Designing a nanobody against a DUF3842 family protein

The target is a DUF3842 family protein from Eubacteriales, or possibly one domain of it. Its site combines helices and loops, with charged, polar and hydrophobic side chains.

Target sequence: MRILLIDGQGGRMGKELCARILSRFPGVDLVCVGTNSMATAVMLKGGATAAATGENAICVCAKEADLIVGPIGIVIADSMLGEITPAMALAVAQSRAKKILLPTNRCNHLVAGIRDQTISVLLDDALEKMERLINDAGTCS

Starting nanobody: QVQLVESGGGLVQAGGSLRLSCAASGFTISGEYVYWYRQAPGKEREWVAAIFEDDDDIEYADSVKGRFTISRDNAKNTVYLQMNSLKPEDTAVYYCYVDDGYDYWGQGTQVTVSA

Modelled complex:
């Protein structure tokens, strides 16, 4: 199971996810990619050891991932004030990986069927969904 | 309820100095990840400086290292950007940004550096 974690802008959500993923699933194959170098640096503070920055890294890593995790903006072209290029969004959307998308900032978009949540609640739900996907893969049906 | 208000922008000649302020309300700035970004006409918004949990945990973009200094005054709930040795290429709208997992942006303050 290869997990690709993508974050942009300040990278704080990616840092928190990285720390929780490594704590909850020790030994998981986690690759962290920032849309900018600051987001990458902040995710490294969360314990990431395999990290990269930029469009080409996202496009390449998305092809090899089994699971992609990040803010919902990673599948929306020109989101995050332009940090998500059309090529990035397309690569994530067309990847064979399952996507776990966190609806963090909704200034430009509303996500029907959810209520406003704290970041902690969103992170917990993301980890629960990851655990289900990891456990299903581990059963090797 | 979270509000970030930038101030201190203006017109300055090359080589001059300005001090930008980002006053926070609705939350405590201490321990928060606080960033300065800027956007020049026709360009993408770019990162300039960051201050993290610790007031001495600071990073700068290469283009501003040695000229700009970020600091935090927790008693005033304010983050500063001291800009020295200004160049015309520093002309931009400067934004304060807080990342607590959600994105909070100020409205921006214009800095114009004339030759």
């Amino acid at each position: 199971m290869r997990i690709l974690l993508i974050d942009g802008q300040g990278g704080r959500m990616g840092k928190e996810l990285c720390a929780r993923i490594l704590s909850r699933f020790p030994g998981v194959d986690l690759v962290c990619v920032g849309t900018n170098s600051m987001a990458t640096a902040v995710m490294l503070k969360g314990g990431a050891t395999a990290a990269a920055t930029g469009e080409n890294a996202i496009c390449v890593c998305a092809k090899e991932a089994d699971l992609i995790v990040g803010p919902i903006g990673i599948v929306i072209a020109d989101s995050m004030l332009g940090e998500i290029t059309p090529a990035m969004a397309l690569a994530v959307a067309q990847s064979r990986a399952k996507k776990i998308l966190l609806p963090t900032n909704r200034c430009n978009h509303l996500v029907a069927g959810i209520r406003d949540q704290t970041i902690s609640v969103l992170l917990d739900d993301a980890l629960e969904k990851m655990e289900r996907l990891i456990n299903d893969a581990g059963t090797c049906s | 309820q979270v509000q970030l208000v930038e101030s201190g922008g203006g017109l300055v000649q090359a080589g001059g100095s300005l001090r930008l302020s980002c006053a926070a309300s609705g939350f405590t700035i201490s321990g928060e990840y606080v960033y300065w970004y800027r956007q020049a006409p026709g360009k993408e918004r770019e990162w300039v400086a960051a201050i993290f949990e610790d007031d001495d945990d600071i990073e700068y973009a290469d283009s501003v290292k040695g000229r700009f200094t970020i600091s935090r005054d927790n008693a005033k709930n304010t983050v500063y950007l001291q800009m020295n040795s200004l160049k015309p290429e520093d002309t931009a709208v400067y934004y304060c940004y807080v990342d607590d997992g959600y994105d909070y942006w100020g409205q921006g303050t214009q800095v114009t550096v004339s030759a």

Numbering runs sequentially along each chain, not by an antibody convention. All structures and binding outcomes here are computed, and none has been tested by experiment. Each step makes substitutions in the nanobody, the binder, and is compared with the best design so far.

What does Tyr33Val + Phe52Ile + Asp100Val, one substitution in each CDR loop, do to the starting design?

Prediction: The variant is predicted to bind more weakly and cannot be placed reliably on the target. Binder Tyr33 lies against target Arg12 and Val42 and hydrogen-bonds to Lys15, while binder Phe52 covers target Met38, Val42 and Lys45. Smaller aliphatic groups may fall short of these partners, though no single substitution can be blamed.

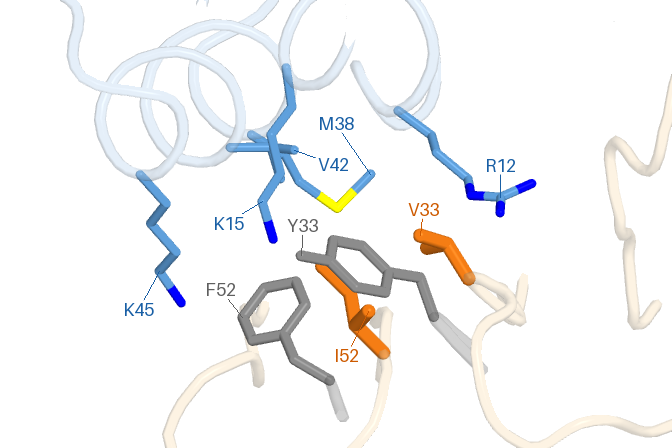
Tyr33Val and Phe52Ile near target Arg12, Lys15, Met38, Val42 and Lys45, with old side chains gray, new ones orange and target residues blue. Throughout, dashed lines are the polar contacts of just the one model drawn; only those that persist from model to model count as bonds in the text.

How does Ala50Pro, in CDR2, fare?

Prediction: It is expected to hurt, and leaves the binding geometry uncertain. Binder Ala50 only grazes target Met38, so lost contact explains little. Proline may instead distort the local backbone.

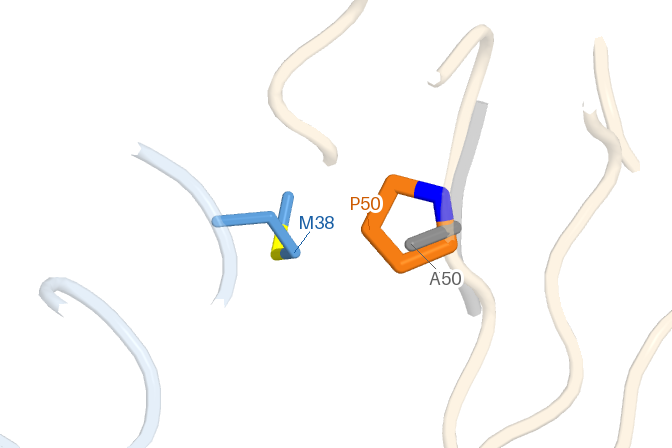
Ala50Pro near target Met38, with the variant laid onto the earlier pose.

What about Tyr35Ser + Asp57Trp + Asp103Phe, spread over the CDRs?

Prediction: Predicted affinity decreases, and no dependable complex emerges. Binder Tyr35 hydrogen-bonds to the backbone of target Gly10 and rests against Met38, a reach serine lacks. Tryptophan cannot replace binder Asp57's salt bridge to target Lys45, and phenylalanine might disturb the backbone hydrogen bond from binder Asp103 to target Asn105.

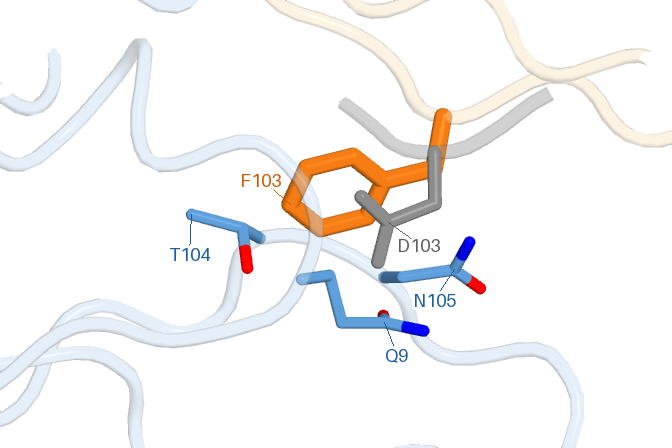
Asp103Phe near target Gln9, Thr104 and Asn105, overlaid on the earlier pose.

What happens with Tyr33Met alone, in CDR1?

Prediction: This is a poorer predicted binder, without a reliable placement. Methionine has neither the ring that meets target Arg12 and Val42 nor the hydroxyl suited to Lys15, suggesting that hydrophobic bulk is not enough here.

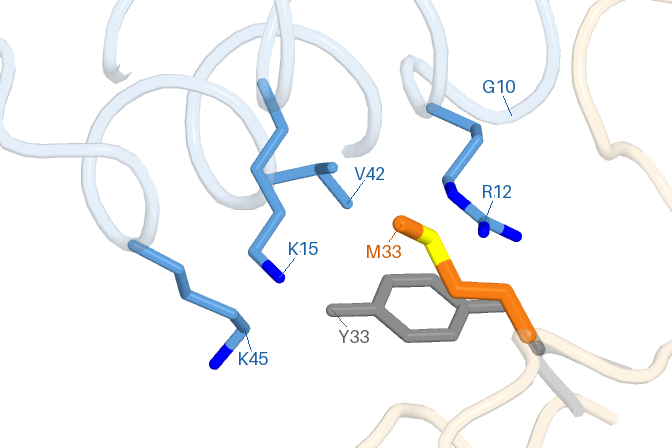
Tyr33Met near target Arg12, Lys15 and Val42.

And Phe52Trp + Glu53Leu in CDR2 + Asp103Ile in CDR3?

Prediction: The set is predicted to destabilize the complex, whose arrangement becomes uncertain. Leucine gives up binder Glu53's salt bridge to target Lys15, and tryptophan may crowd Met38 and Val42. The share due to Asp103Ile is unknown.

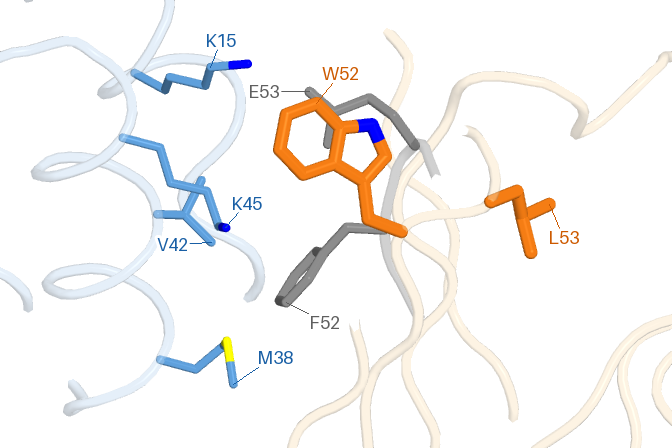
Phe52Trp and Glu53Leu near target Lys15, Met38, Val42 and Lys45, overlaid on the earlier pose.

Where does Tyr102Leu, in CDR3, leave the design?

Prediction: Predicted binding is about the same, and the starting design stays. Binder Tyr102 hydrogen-bonds to the backbone of target Gln117 and leans on Ile119, whereas leucine makes no lasting contact. Those interactions appear dispensable.

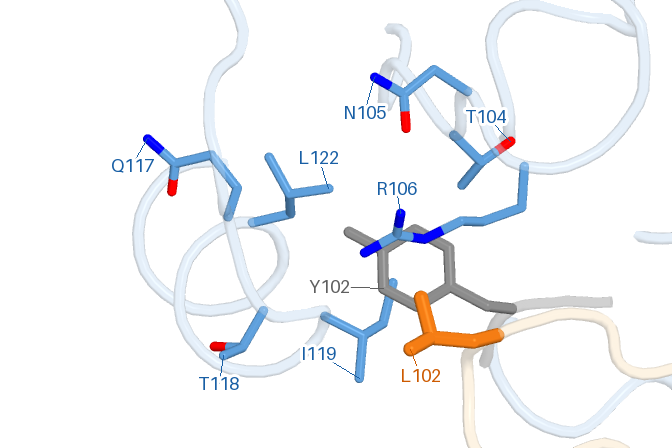
Tyr102Leu near target Gln117, Thr118 and Ile119.

What follows from Glu59Leu, in CDR2?

Prediction: The variant is predicted to bind more tightly and becomes the best design so far. Binder Glu59 hardly reaches target Met38, but leucine settles against it. A nonpolar side chain probably suits methionine better than a carboxylate, which is costly to take out of water.

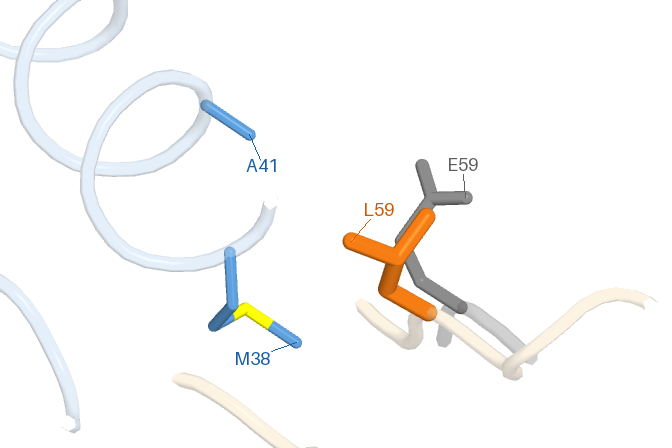
Glu59Leu near target Met38 and Ala41.

With Leu59 in place, what does Val34Ala + Phe52Met + Asp100Asn do across the CDRs?

Prediction: Predicted affinity increases, and all three are carried forward. Binder Met52 keeps target Val42 and Lys45, trading Met38 for Lys15, while binder Leu59 extends its contact to target Ala41, Val42 and Lys45. Flexible methionine may give the leucine room, but the credit cannot be separated. Binder position 34 has no steady target contact before or after, Asn100 only brushes target Arg12, and binder Asp99 loses a hydrogen bond to that arginine's backbone.

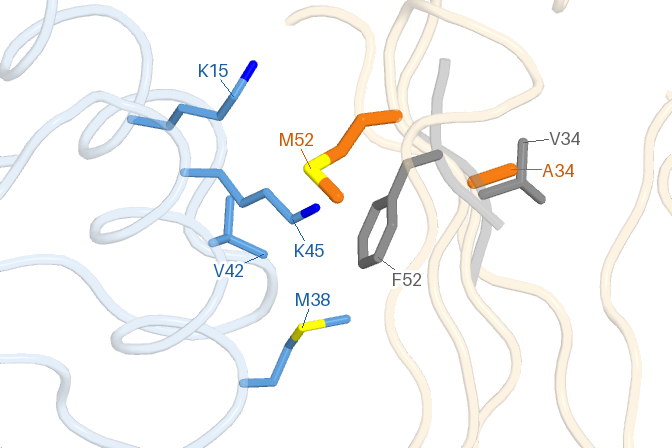
Phe52Met and Val34Ala with target Lys15, Met38, Val42 and Lys45.

How does this design respond to Tyr33Asp + Asp57Trp + Tyr97His, one per CDR?

Prediction: It is predicted to bind much more weakly, with no trustworthy placement. Binder Tyr33's ring contacts with target Arg12 and Lys15 are given up, as is binder Asp57's salt bridge to target Lys45. These seem likelier causes than replacing binder Tyr97, which by now only skims target Gln9 and Gly10.

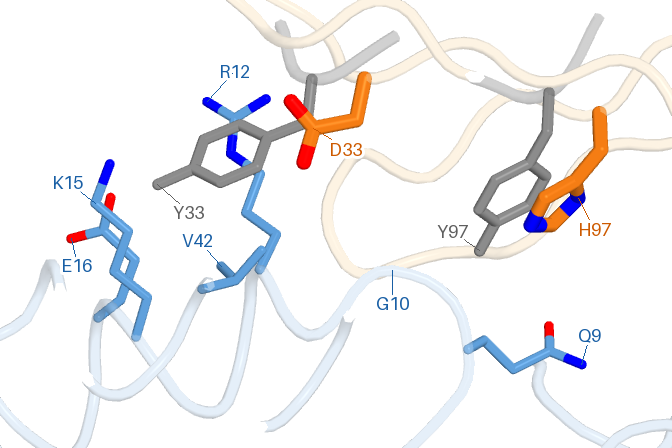
Tyr33Asp and Tyr97His near target Gln9, Gly10, Arg12 and Lys15.

What comes of Glu32Asp + Ile58Thr + Tyr102Arg, again one per CDR?

Prediction: The combination is predicted to stabilize the complex and becomes the best design so far. Binder Asp32 preserves the salt bridge to target Arg12, while Thr58 and Arg102 lose what were only faint contacts. Elsewhere, binder Met52 leaves target Lys15, but the framework engages more: binder Arg45 meets target Leu81, and binder Trp47 meets target Gln9 and Asn36. A small shift in seating may explain the gain, though its source is unresolved.

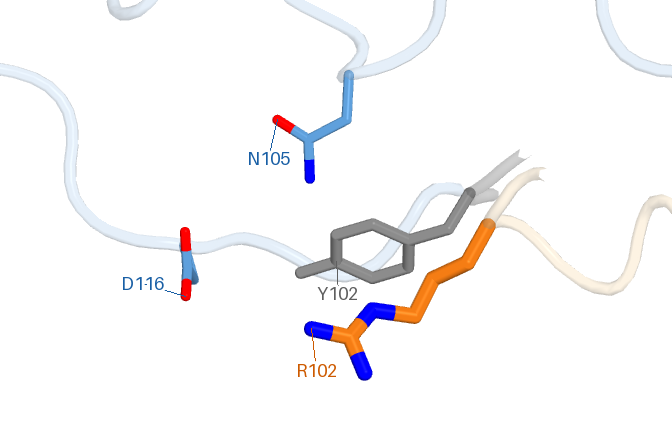
Tyr102Arg near target Asn105 and Asp116.

What is the effect of Tyr35Val + Ala50Leu + Asn100Asp, across the CDRs?

Prediction: Predicted affinity decreases sharply. Binder Val35 still touches target Met38 but loses tyrosine's packing and hydrogen bond at Gly10. Binder Leu50 meets Met38 as alanine does, and position 100 stays marginal. Binder Trp47 also loses target Gln9 and Asn36, and binder Tyr33 stops packing against target Lys15, suggesting a wider loosening.

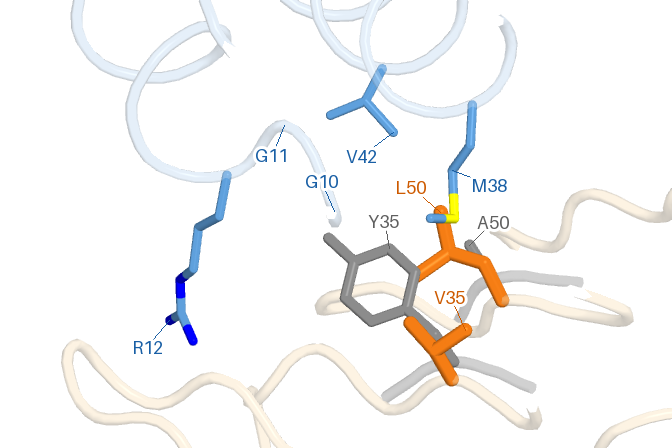
Tyr35Val and Ala50Leu near target Gly10, Gly11 and Met38.

Does Gly31Ser, in CDR1, change anything?

Prediction: Predicted affinity is essentially unchanged, and the substitution is not kept. Either residue only brushes target Arg12. Binder Met52 slips off target Val42 without evident cost.

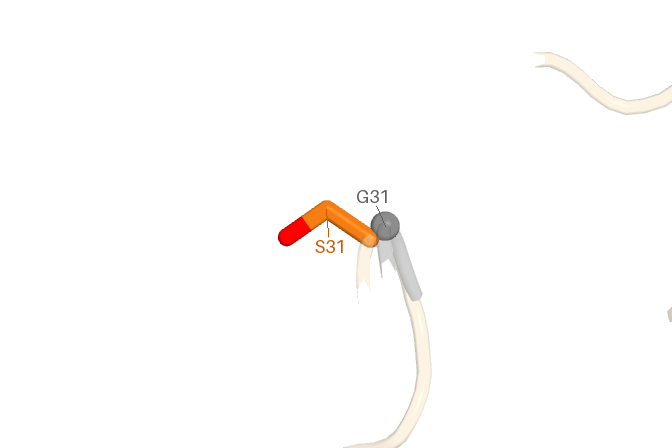
Gly31Ser, with no target residue close enough to be drawn.

What about Tyr35His + Leu59Phe + Asp103Ser, one in each CDR?

Prediction: These are expected to hurt badly, leaving the docking uncertain. Histidine may be too short to reach target Gly10, and phenylalanine may not fit where binder Leu59 nestles among target Met38, Ala41, Val42 and Lys45. Binder Asp103, now against target Arg106, also loses its complementary charge.

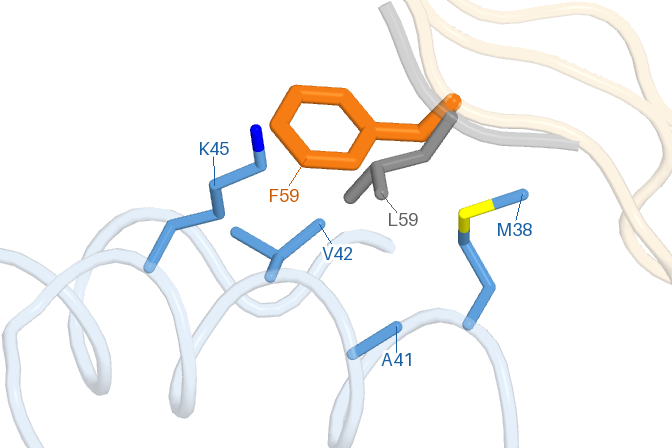
Leu59Phe near target Met38, Ala41, Val42 and Lys45, overlaid on the earlier pose.

How does Asp99Tyr, in CDR3, fare by itself?

Prediction: It gives a far poorer predicted binder, with no settled orientation. Binder Asp99 lies against target Arg12, hydrogen-bonds to it through its own backbone, and forms a salt bridge with target Arg106. A small acid suits this spot between arginines, so tyrosine probably brings too much bulk as well as removing the charge.

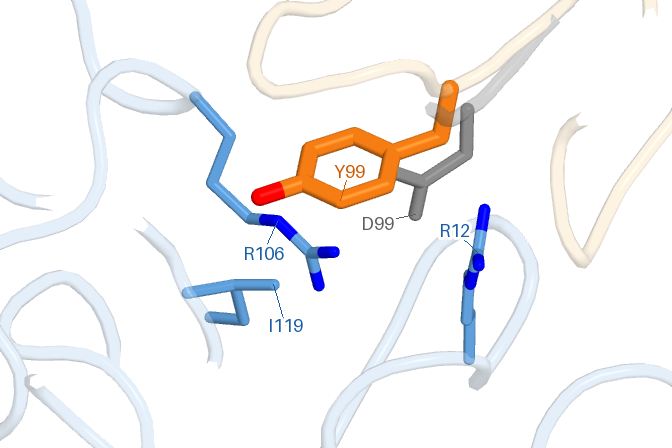
Asp99Tyr near target Arg12, Arg106 and Ile119, overlaid on the earlier pose.

What do Tyr35Ser + Met52Trp + Asn100Trp do together across the CDRs?

Prediction: They are predicted to destabilize the complex greatly, and it cannot be modelled with confidence. Serine is too short to copy binder Tyr35's contacts with target Gly10 and Met38. Tryptophan may be oversized beside target Val42 and Lys45, or near Arg12, but these effects are not separated.

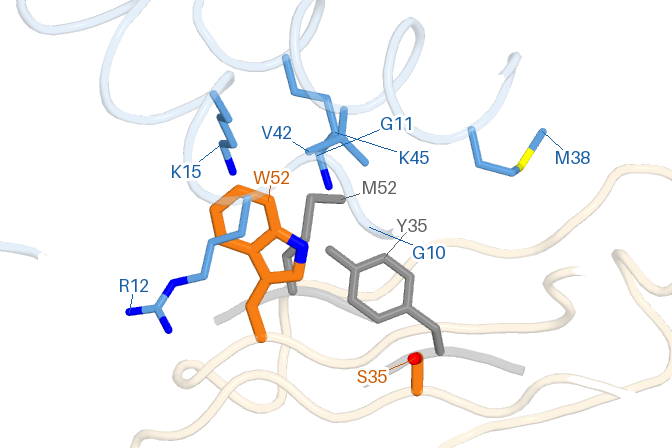
Met52Trp and Tyr35Ser near target Gly10, Met38, Val42 and Lys45.

And Gly31Pro + Tyr33Lys in CDR1 + Asn100Val in CDR3?

Prediction: The variant is predicted to bind far more weakly and lacks a dependable placement. Binder Lys33 would put a positive charge where tyrosine meets target Arg12 and Lys15, inviting repulsion. The other positions scarcely touch the target, although proline could reshape CDR1.

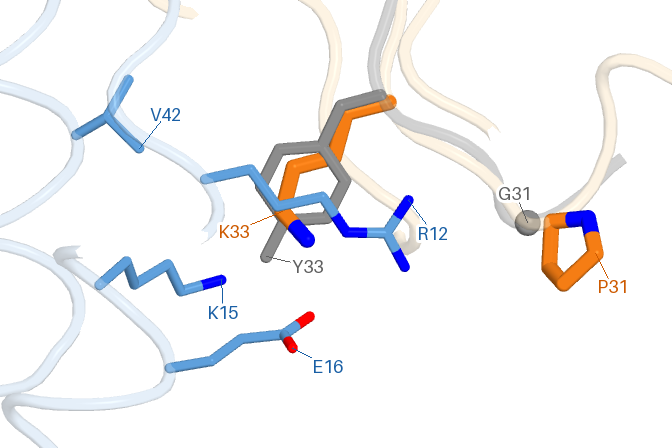
Tyr33Lys and Gly31Pro near target Arg12, Lys15 and Glu16, overlaid on the earlier pose.

What happens with Asp57Tyr in CDR2 + Asp99Tyr + Asp103Glu in CDR3?

Prediction: Predicted affinity decreases steeply, and the geometry is again uncertain. The tyrosines remove the acids paired with target Lys45 and Arg106, while binder Glu103 keeps its charge. Asp99Tyr alone gives a large predicted loss, so this says little about the other two.

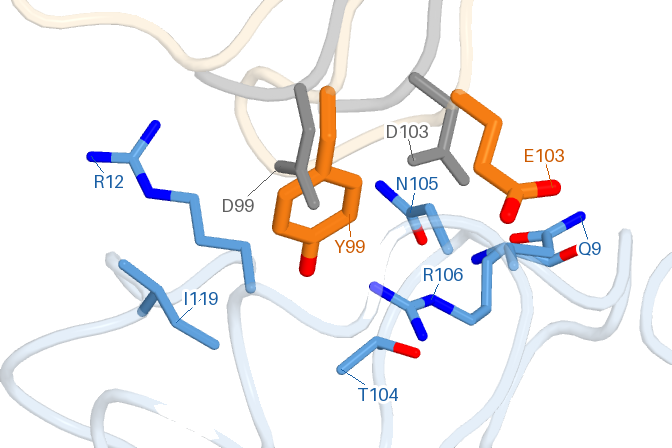
Asp99Tyr and Asp103Glu near target Arg12, Asn105 and Arg106, overlaid on the earlier pose.

Where does Tyr33Asn, in CDR1, lead?

Prediction: It is expected to hurt. Binder Asn33 only grazes target Arg12 and Val42, losing tyrosine's packing and its hydrogen bond to Lys15. Binder Asp32's salt bridge to target Arg12 also disappears, although binder Asp57 gains packing against target Lys45. Taken with Tyr33Met, this suggests the position needs ring and hydroxyl together.

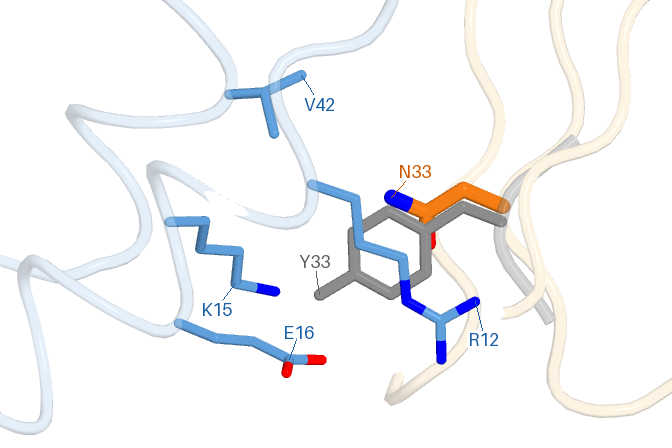
Tyr33Asn near target Arg12, Lys15 and Val42.

The best design overall carries Glu32Asp + Val34Ala + Phe52Met + Ile58Thr + Glu59Leu + Asp100Asn + Tyr102Arg. It is predicted to bind much more tightly than the start, through a confidently modelled interface.

Final nanobody: QVQLVESGGGLVQAGGSLRLSCAASGFTISGDYAYWYRQAPGKEREWVAAIMEDDDDTLYADSVKGRFTISRDNAKNTVYLQMNSLKPEDTAVYYCYVDNGRDYWGQGTQVTVSA

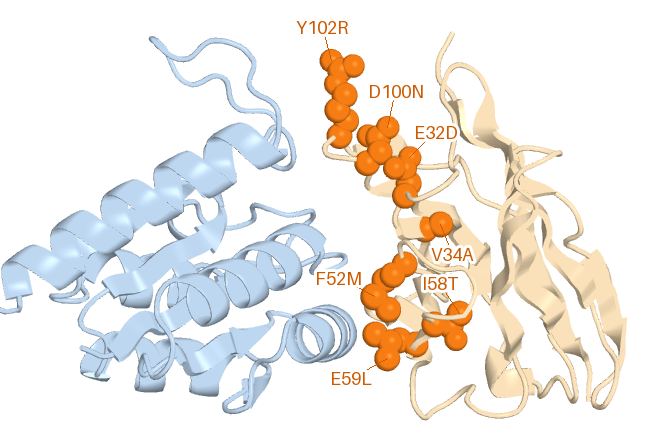
The whole final complex, with the target pale blue, the binder pale orange and side chains that differ from the start as orange spheres.

So what does this target want? The predictions favor acids facing its basic residues: binder Asp32 at target Arg12, Glu53 at Lys15, Asp57 at Lys45 and Asp99 at Arg106, with the clearest evidence for Asp99. They favor tyrosine at binder position 33, against target Arg12 and Lys15, and at position 35, reaching target Gly10, although Tyr35 is only ever changed alongside other residues.

Over the target's Met38 and Val42 patch, the predictions favor modest nonpolar side chains, especially binder Leu59, accompanied by Ala50 and Met52. The framework completes the modelled interface, with binder Trp47 against target Gln9, Asn36 and Met38, binder Arg45 paired with target Glu83, and binder Trp105 on target Leu81. Binder positions 31 and 102 appear to tolerate some change. The predictions argue against replacing Tyr33, putting proline at 50 or tyrosine at 99, and, less certainly, against shortening Tyr35 or placing large rings at 52, 57 and 59.